Shaping a minibinder against a TnsA endonuclease domain

The target was a TnsA endonuclease N-terminal domain-containing protein from Rhizobiaceae, possibly one domain of a longer chain. Its site combined an exposed strand edge with a largely hydrophobic surface bordered by helices.

Target sequence: MDVDDKVVAWCCRPYGLDDVLLDIGWKGPPPDFLATYADGRDVYLHAVEDEGDPEVTEAAACRRIWHRFVTASDIRSGHRLQNAKDLLRYSGYRTPLGDRIRLLAALEQEGSATVAECLSVFREVNPMAGLSSLILHRFVTVDLDAELLAPHTEVRIFRK

Starting binder, 64 residues: MPSAWGSVSARESGLSPEQVLLRFLVYLVLFLDFRAWRRENGIDSDDEEELFEAFRERVGDDFV

In silico complex, binder last:
């Protein structure tokens, strides 16, 4: 698993791996996705239920093509998937400027605050929608992996 | 990006990088669940183009 899981683009049913698959006599499906990471790598992905065949990834590597199998277990492990669903519920919302400035000012003074404390700062929009939008747009950050988002979860200003 | 059916990028969509990543994670899970459901119900999925078209109809435009 790439330590930097920052996918910035993807597409379905990519072209470009056919020669690799033909070389090894692959009888399964073509790759399902092509994901582009923030570092510029393009990685072909097979989405599978249980396990893949390392021969595909190895054959791709021989041609200097990145490839990986992704399993349902890998995606569901931890809390990131459920937290992603919870945040994306509010993906269409925009945080009013006044609420954003108040929250960032409070976090600058305190270093961090709980979700519950952050929610009390919003005056102009539903607080969960406002906070979720700020997280999604990288004004503030929370750990999406360690636990399900909760009132005690720490929120910090996003820093590069 | 190679020519593809149903692409998403932060640059082209106006989405933040976090939105792109999180949408992809959800899309992957929904895709895996859909394919497993088709297999359990005996629906032939050897045609990858038909699989993705059926999947897209099920999930709608929310994850394009």
């Amino acid at each position: 698993m790439d330590v930097d899981d920052k996918v910035v683009a993807w597409c379905c049913r990519p072209y470009g791996l056919d020669d690799v698959l033909l070389d090894i006599g692959w009888k399964g499906p073509p790759p399902d996705f092509l994901a582009t990471y923030a570092d510029g790598r393009d990685v072909y992905l097979h989405a599978v239920e249980d396990e893949g065949d390392p021969e595909v990834t190895e054959a791709a590597a021989c041609r200097r093509i990145w490839h990986r199998f992704v399993t349902a277990s890998d995606i569901r492990s931890g809390h990131r998937l459920q937290n992603a669903k919870d945040l994306l519920r509010y993906s269409g919302y925009r945080t009013p400027l006044g609420d954003r400035i108040r929250l960032l000012a409070a976090l600058e003074q305190e270093g961090s605050a709980t979700v519950a404390e952050c929610l009390s700062v919003f005056r102009e929009v539903n607080p969960m929608a406002g906070l979720s939008s700020l997280i999604l747009h990288r004004f503030v950050t929370v750990d999406l992996d360690a636990e399900l988002l909760a009132p005690h979860t720490e929120v910090r200003i996003f820093r590069k | 990006m190679p020519s593809a059916w149903g692409s998403v990028s932060a640059r082209e969509s106006g989405l933040s990088p976090e939105q792109v990543l999180l949408r992809f994670l959800v899309y992957l899970v929904l895709f895996l669940d859909f394919r497993a459901w088709r297999r359990e119900n005996g629906i032939d999925s050897d045609d990858e183009e038909e699989l993705f078209e059926a999947f897209r109809e099920r999930v709608g435009d929310d994850f394009v």

The binder paired a short strand with that edge and laid its first helix across the surface, with a second helix alongside. Every structure and outcome here came from a model's predictions, and none from the lab. Each candidate was compared with the template, the best design so far. Mutated residues belong to the binder, and the residues they touch belong to the target.

The first candidate was E18R+R23K+F24I. Glu18 had formed a salt bridge with Arg138, Arg23 had touched Leu88, and Phe24 had sat among Val7, Trp10, Phe33, Ala35 and Leu45. The mutations were predicted to weaken binding sharply, leaving no reliable pose. Charge repulsion from Arg138 and the loss of a well-packed ring were both plausible causes.

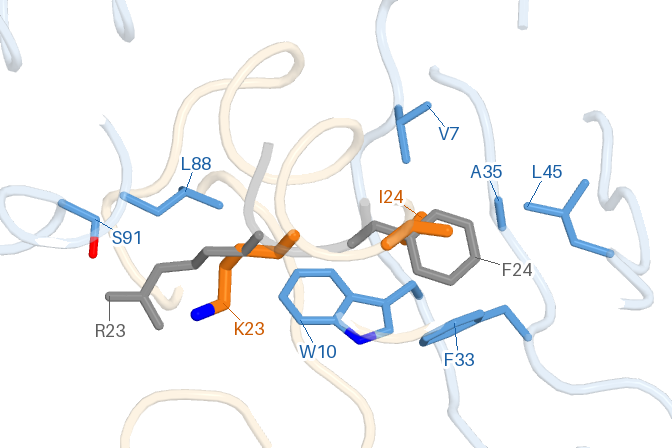
F24I and R23K near target Trp10, Phe33 and Leu88, with old side chains gray, new ones orange and target residues blue. These views use one predicted model apiece and draw its polar contacts as dashes; the text follows the consensus of the predictions, so the two can differ.

In L21Q+L22F+F24G, Leu21 had rested on Val7, Leu22 on Ala84, Leu88 and Leu144, and Phe24 in its hydrophobic pocket. This candidate was less likely to bind, by the model, and its placement was uncertain. Glycine probably emptied the pocket and loosened the helix, though the other mutations may have contributed.

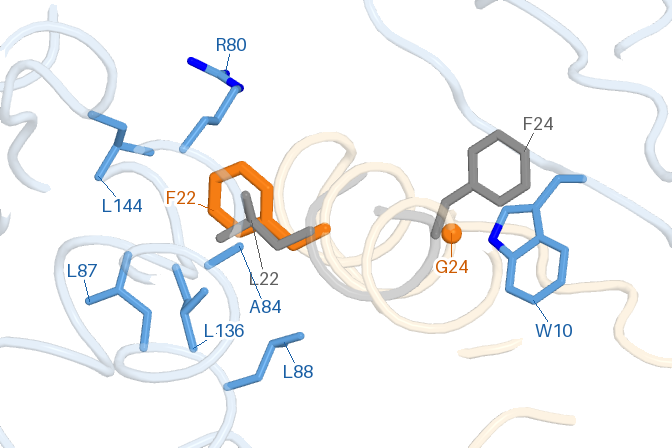
L22F and F24G with target Trp10, Ala84, Leu88 and Leu144.

S9I+Q19L+R23L replaced polar residues that had touched Ala9, Leu136 and Leu88, respectively. Predicted binding fell steeply. With no dependable structure the cause stayed unclear, but greasier side chains were evidently no automatic gain.

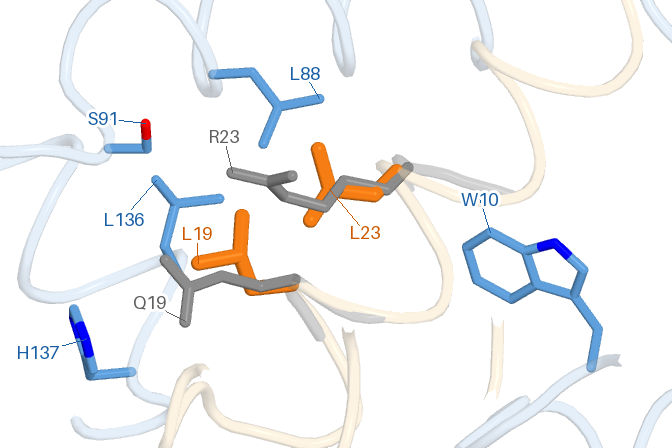
Q19L and R23L beside target Leu88, Ser91 and Leu136.

R23W+L25Y+L32W put aromatics where Arg23 had met Leu88, Leu25 had met Arg80, and Leu32 had met Ala47, Val48 and Ala72. The model expected weaker binding. Trp23 kept its neighbor, Tyr25 hydrogen-bonded to the Ile75 backbone, and Trp32 extended to target Glu49, Ile75 and Arg76. Binder Phe31 and Phe52 each lost contact elsewhere, so the bulk may have disturbed the overall fit.

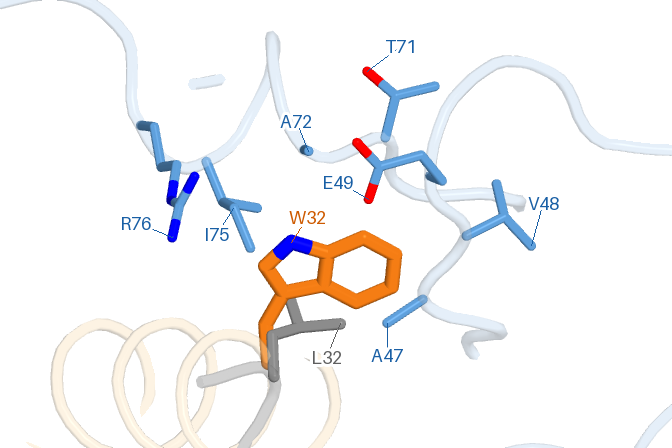
L32W among target Ala47, Val48, Ala72, Ile75 and Arg76.

Next came A10D+V26P+F52D. Ala10 had made a backbone hydrogen bond with target Val8, Val26 had grazed the helix around Ala84, and Phe52 had packed against Cys12, Arg13, Asp32 and Phe33. The candidate was far less likely to bind, by the model, and had no convincing pose. Proline could have broken the helix, while Asp52 traded a ring for a negative charge near target Asp32.

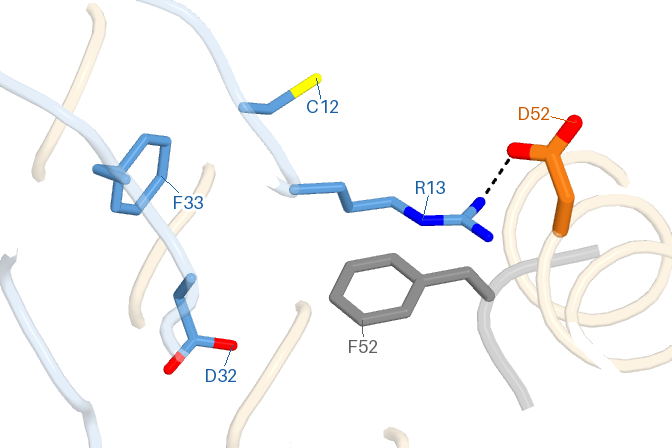
F52D with target Cys12, Arg13, Asp32 and Phe33.

V8I+L32K+E48L altered binder Val8, paired with Trp10; Leu32, seated by Ala47 and Ala72; and Glu48, which lay against Pro29 and Pro30 near the like-charged Asp32. A large loss of binding was predicted, with no trustworthy pose. Lysine in a nonpolar spot may have outweighed any relief from removing Glu48's charge.

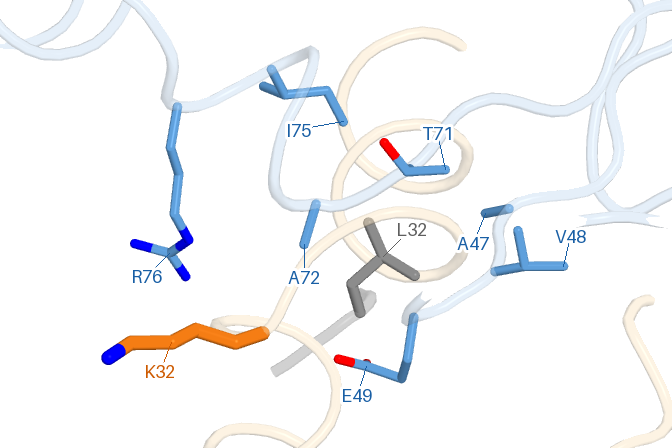
L32K, overlaid on the template's pose, near target Ala47, Val48 and Ala72.

V29A trimmed a valine that had touched Arg76 and Leu81. It was predicted to strengthen binding and became the template. Ala29 kept only Leu81, while binder Leu32 gained Ile75. The smaller, helix-friendly alanine probably let the helix settle more comfortably.

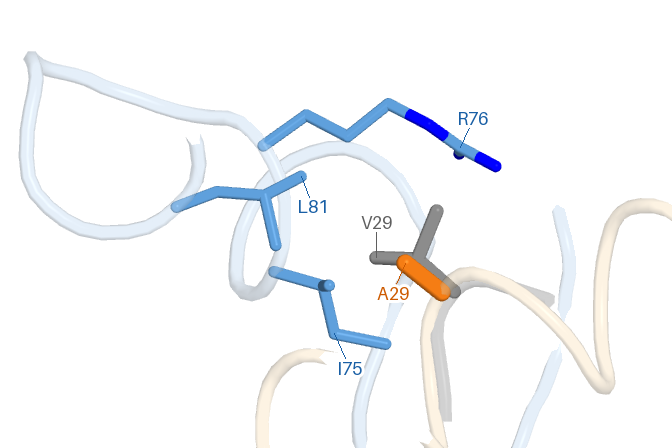
V29A beside target Ile75, Arg76 and Leu81.

In S7T+S9K+F24L, Ser7 had packed against Cys11, Ser9 had brushed Ala9, and Phe24 had filled its pocket. The model rated this candidate less likely to bind. Thr7 made only glancing contact, Lys9 leaned on Ala9, and Leu24 held Trp10 and Phe33 but lost Ala35 and Leu45. Incomplete filling was a likely cause, consistent with the earlier replacements of Phe24.

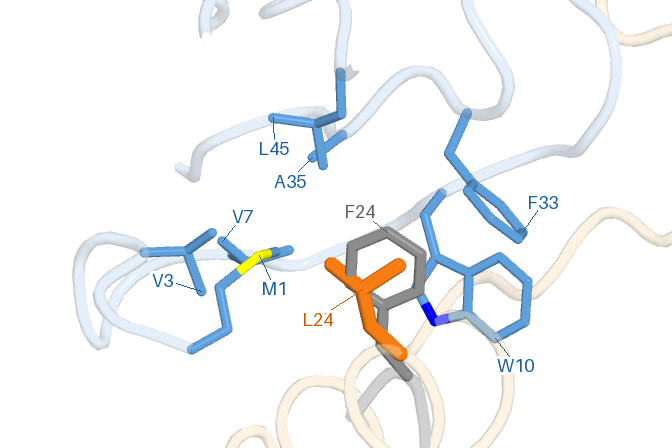
F24L with target Trp10, Phe33, Ala35 and Leu45.

G6R added a side chain to a glycine whose backbone had hydrogen-bonded to Cys12. Predicted binding was essentially unchanged, and the template stayed. Arg6 kept the bond and added packing on Cys12, suggesting that the backbone did the work here.

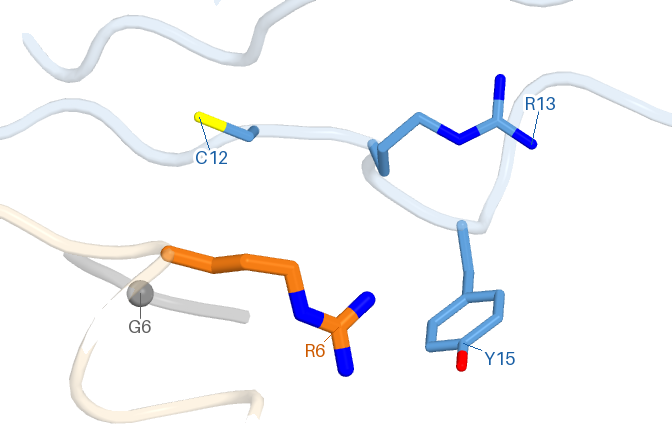
G6R near target Cys12, Arg13 and Tyr15.

L28I reshaped a leucine lying against Phe33 and Ile75. The candidate was more likely to bind, by the model, and took over as the template. Ile28 had the same partners, while binder Glu48 picked up Pro29 and Leu32 lost Ile75. The contacts did not explain the gain.

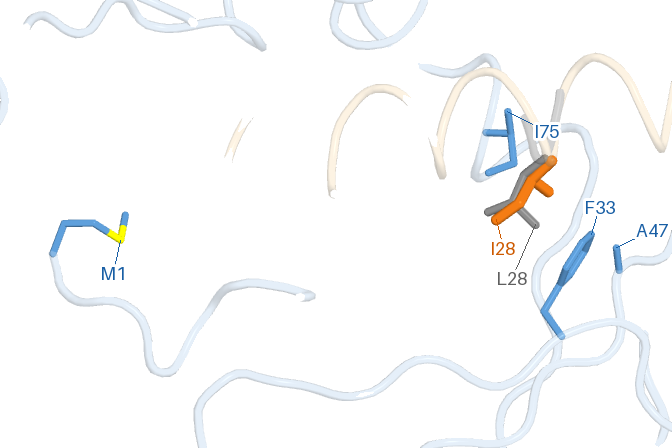
L28I with target Phe33, Ala47 and Ile75.

In M1N+R23M+F63L, Met1 had skimmed Tyr15, Arg23 had rested on Leu88, and Phe63 had lacked a steady partner. The prediction hardly moved, so the mutations were set aside. Asn1 still skimmed Tyr15, Leu63 reached Lys85, and Met23 kept Leu88. Position 23 apparently did not require a charge.

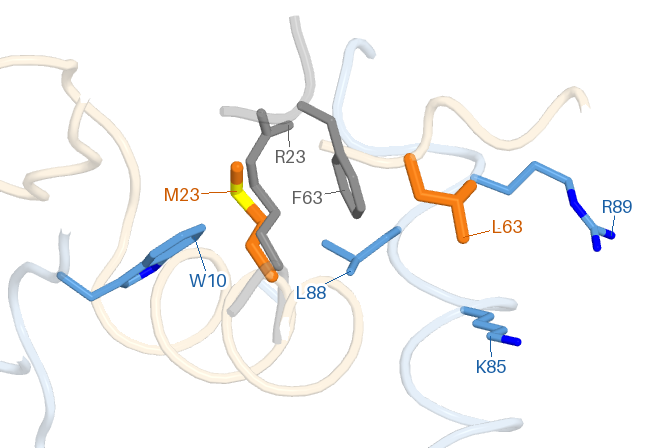
R23M and F63L near target Lys85 and Leu88.

L22V+F24I+I28V shrank Leu22 by Ala84 and Leu88, Phe24 by Trp10, and Ile28 by Phe33 and Ile75. Binding was predicted to weaken greatly, and the model could not place the binder with confidence. Shrinking these together probably left gaps at the center of the interface.

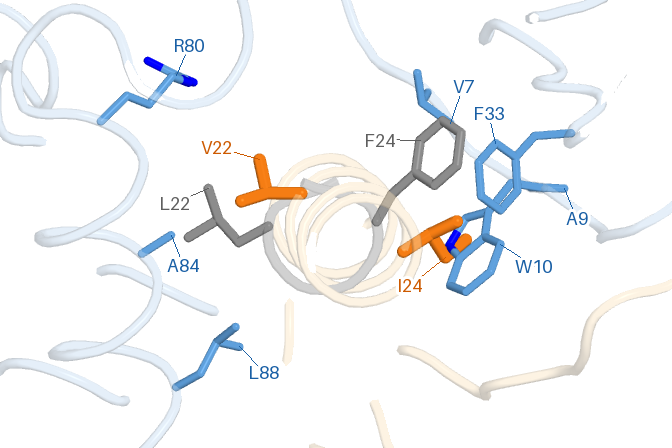
F24I and L22V, overlaid on the template's pose, with target Trp10, Phe33, Ala84 and Leu88.

In E18L+Q19E+E49D, Glu18 had formed salt bridges with Lys6 and Arg138, Gln19 had touched Leu136 and the Ser91 backbone, and binder Glu49 had only grazed Arg13. The set was predicted to strengthen binding and became the template. Leu18 packed against Ile135, Leu136 and Arg138, Glu19 added Leu88 and hydrogen-bonded to Ser91, and Asp49 formed a salt bridge with Arg13. Hydrophobic packing may have repaid the lost bridges, but no mutation could be credited alone.

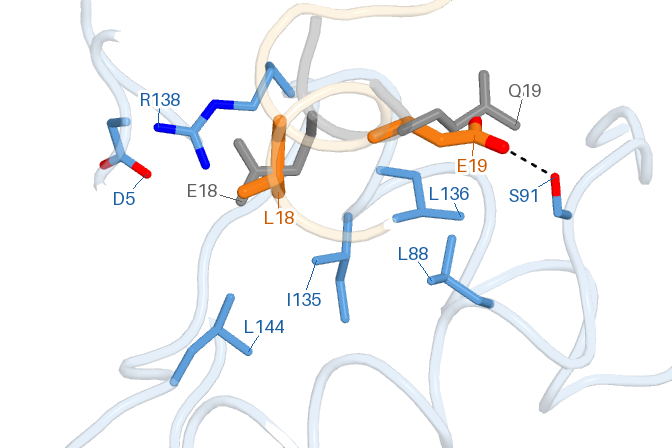
E18L and Q19E among target Ser91, Ile135, Leu136 and Arg138.

L18F enlarged the new leucine on Ile135, Leu136 and Arg138. The candidate was about as likely to bind, by the model, and was not kept. Phe18 also reached Leu144, but leucine seemed to cover enough of this patch already.

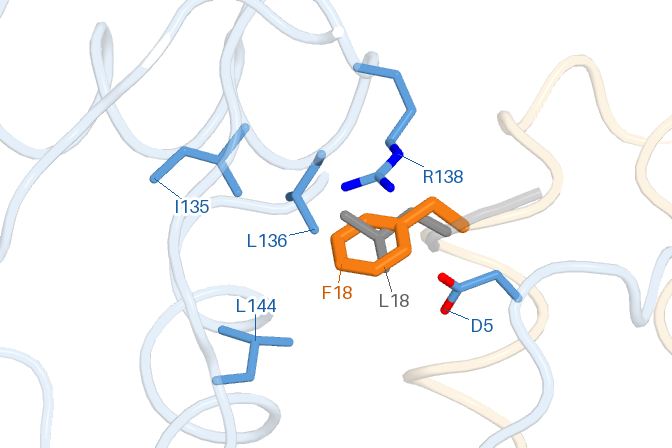
L18F with target Ile135, Leu136, Arg138 and Leu144.

R38M changed an arginine with no stable target contact. It left predicted binding about level and the template in place. Met38 found no partner either, which probably explained the indifference, although binder Arg35 lost its salt bridge with target Asp32.

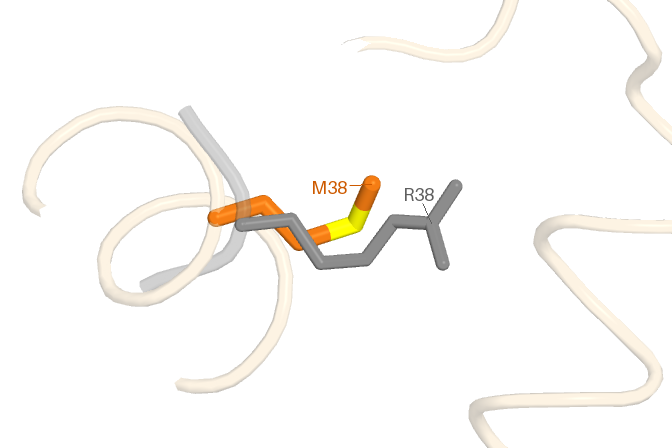
R38M, with no target residue near enough to draw.

In P17V+Y27L+F52W, Pro17 had lightly touched target Val7 and Val8, Tyr27 had packed on Trp10, Cys12 and Phe33, and Phe52 had met Cys12, Arg13 and Asp32. The model predicted stronger binding, and all three were carried forward. Val17 packed on Lys6 and Val8, Leu27 kept only Trp10, and Trp52 added Phe33. The larger ring may have taken up room vacated by the tyrosine, though the mutations were not tested separately.

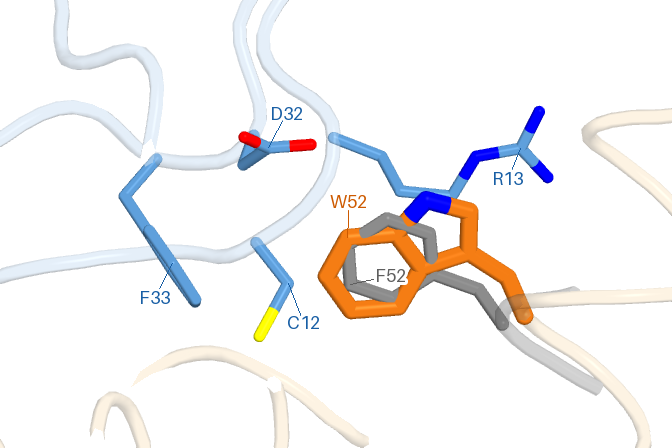
F52W against target Cys12, Arg13, Asp32 and Phe33.

That candidate was the best overall, carrying P17V+E18L+Q19E+Y27L+L28I+V29A+E49D+F52W. By the model, it had a confident interface and was far more likely to bind than the starting design.

Final binder: MPSAWGSVSARESGLSVLEVLLRFLVLIALFLDFRAWRRENGIDSDDEDELWEAFRERVGDDFV

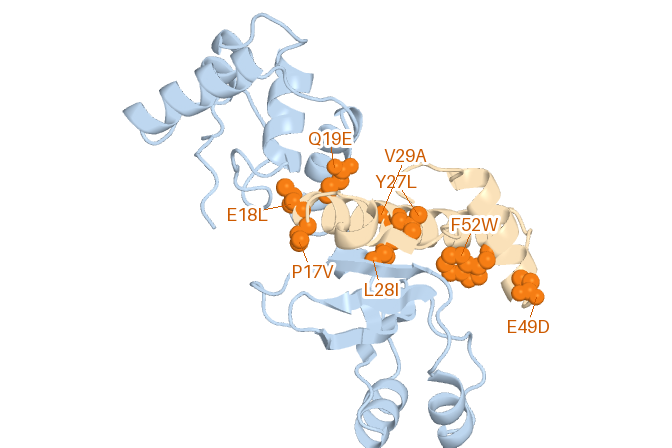
The final complex, with the target pale blue, the binder pale orange and side chains that differ from the start as orange spheres.

For this target, the predictions favored backbone pairing from binder Gly6, Val8 and Ala10, next to a closely fitted hydrophobic helix face. That face held Phe24 against target Trp10 and Phe33, leucines at 22 and 32, isoleucine at 28 and a small alanine at 29. Around it, the favored designs had leucine or phenylalanine at 18, Glu19 by target Ser91, Asp49 by target Arg13, and Val17 and Leu27 together with a large aromatic at 52.

The predictions disfavored candidates that shrank Phe24, put proline mid-helix, added several bulky rings at once, or placed a positive charge at 18 or 32 or a negative one at 52. All of those mutations came in combinations, so their individual costs remained inferences.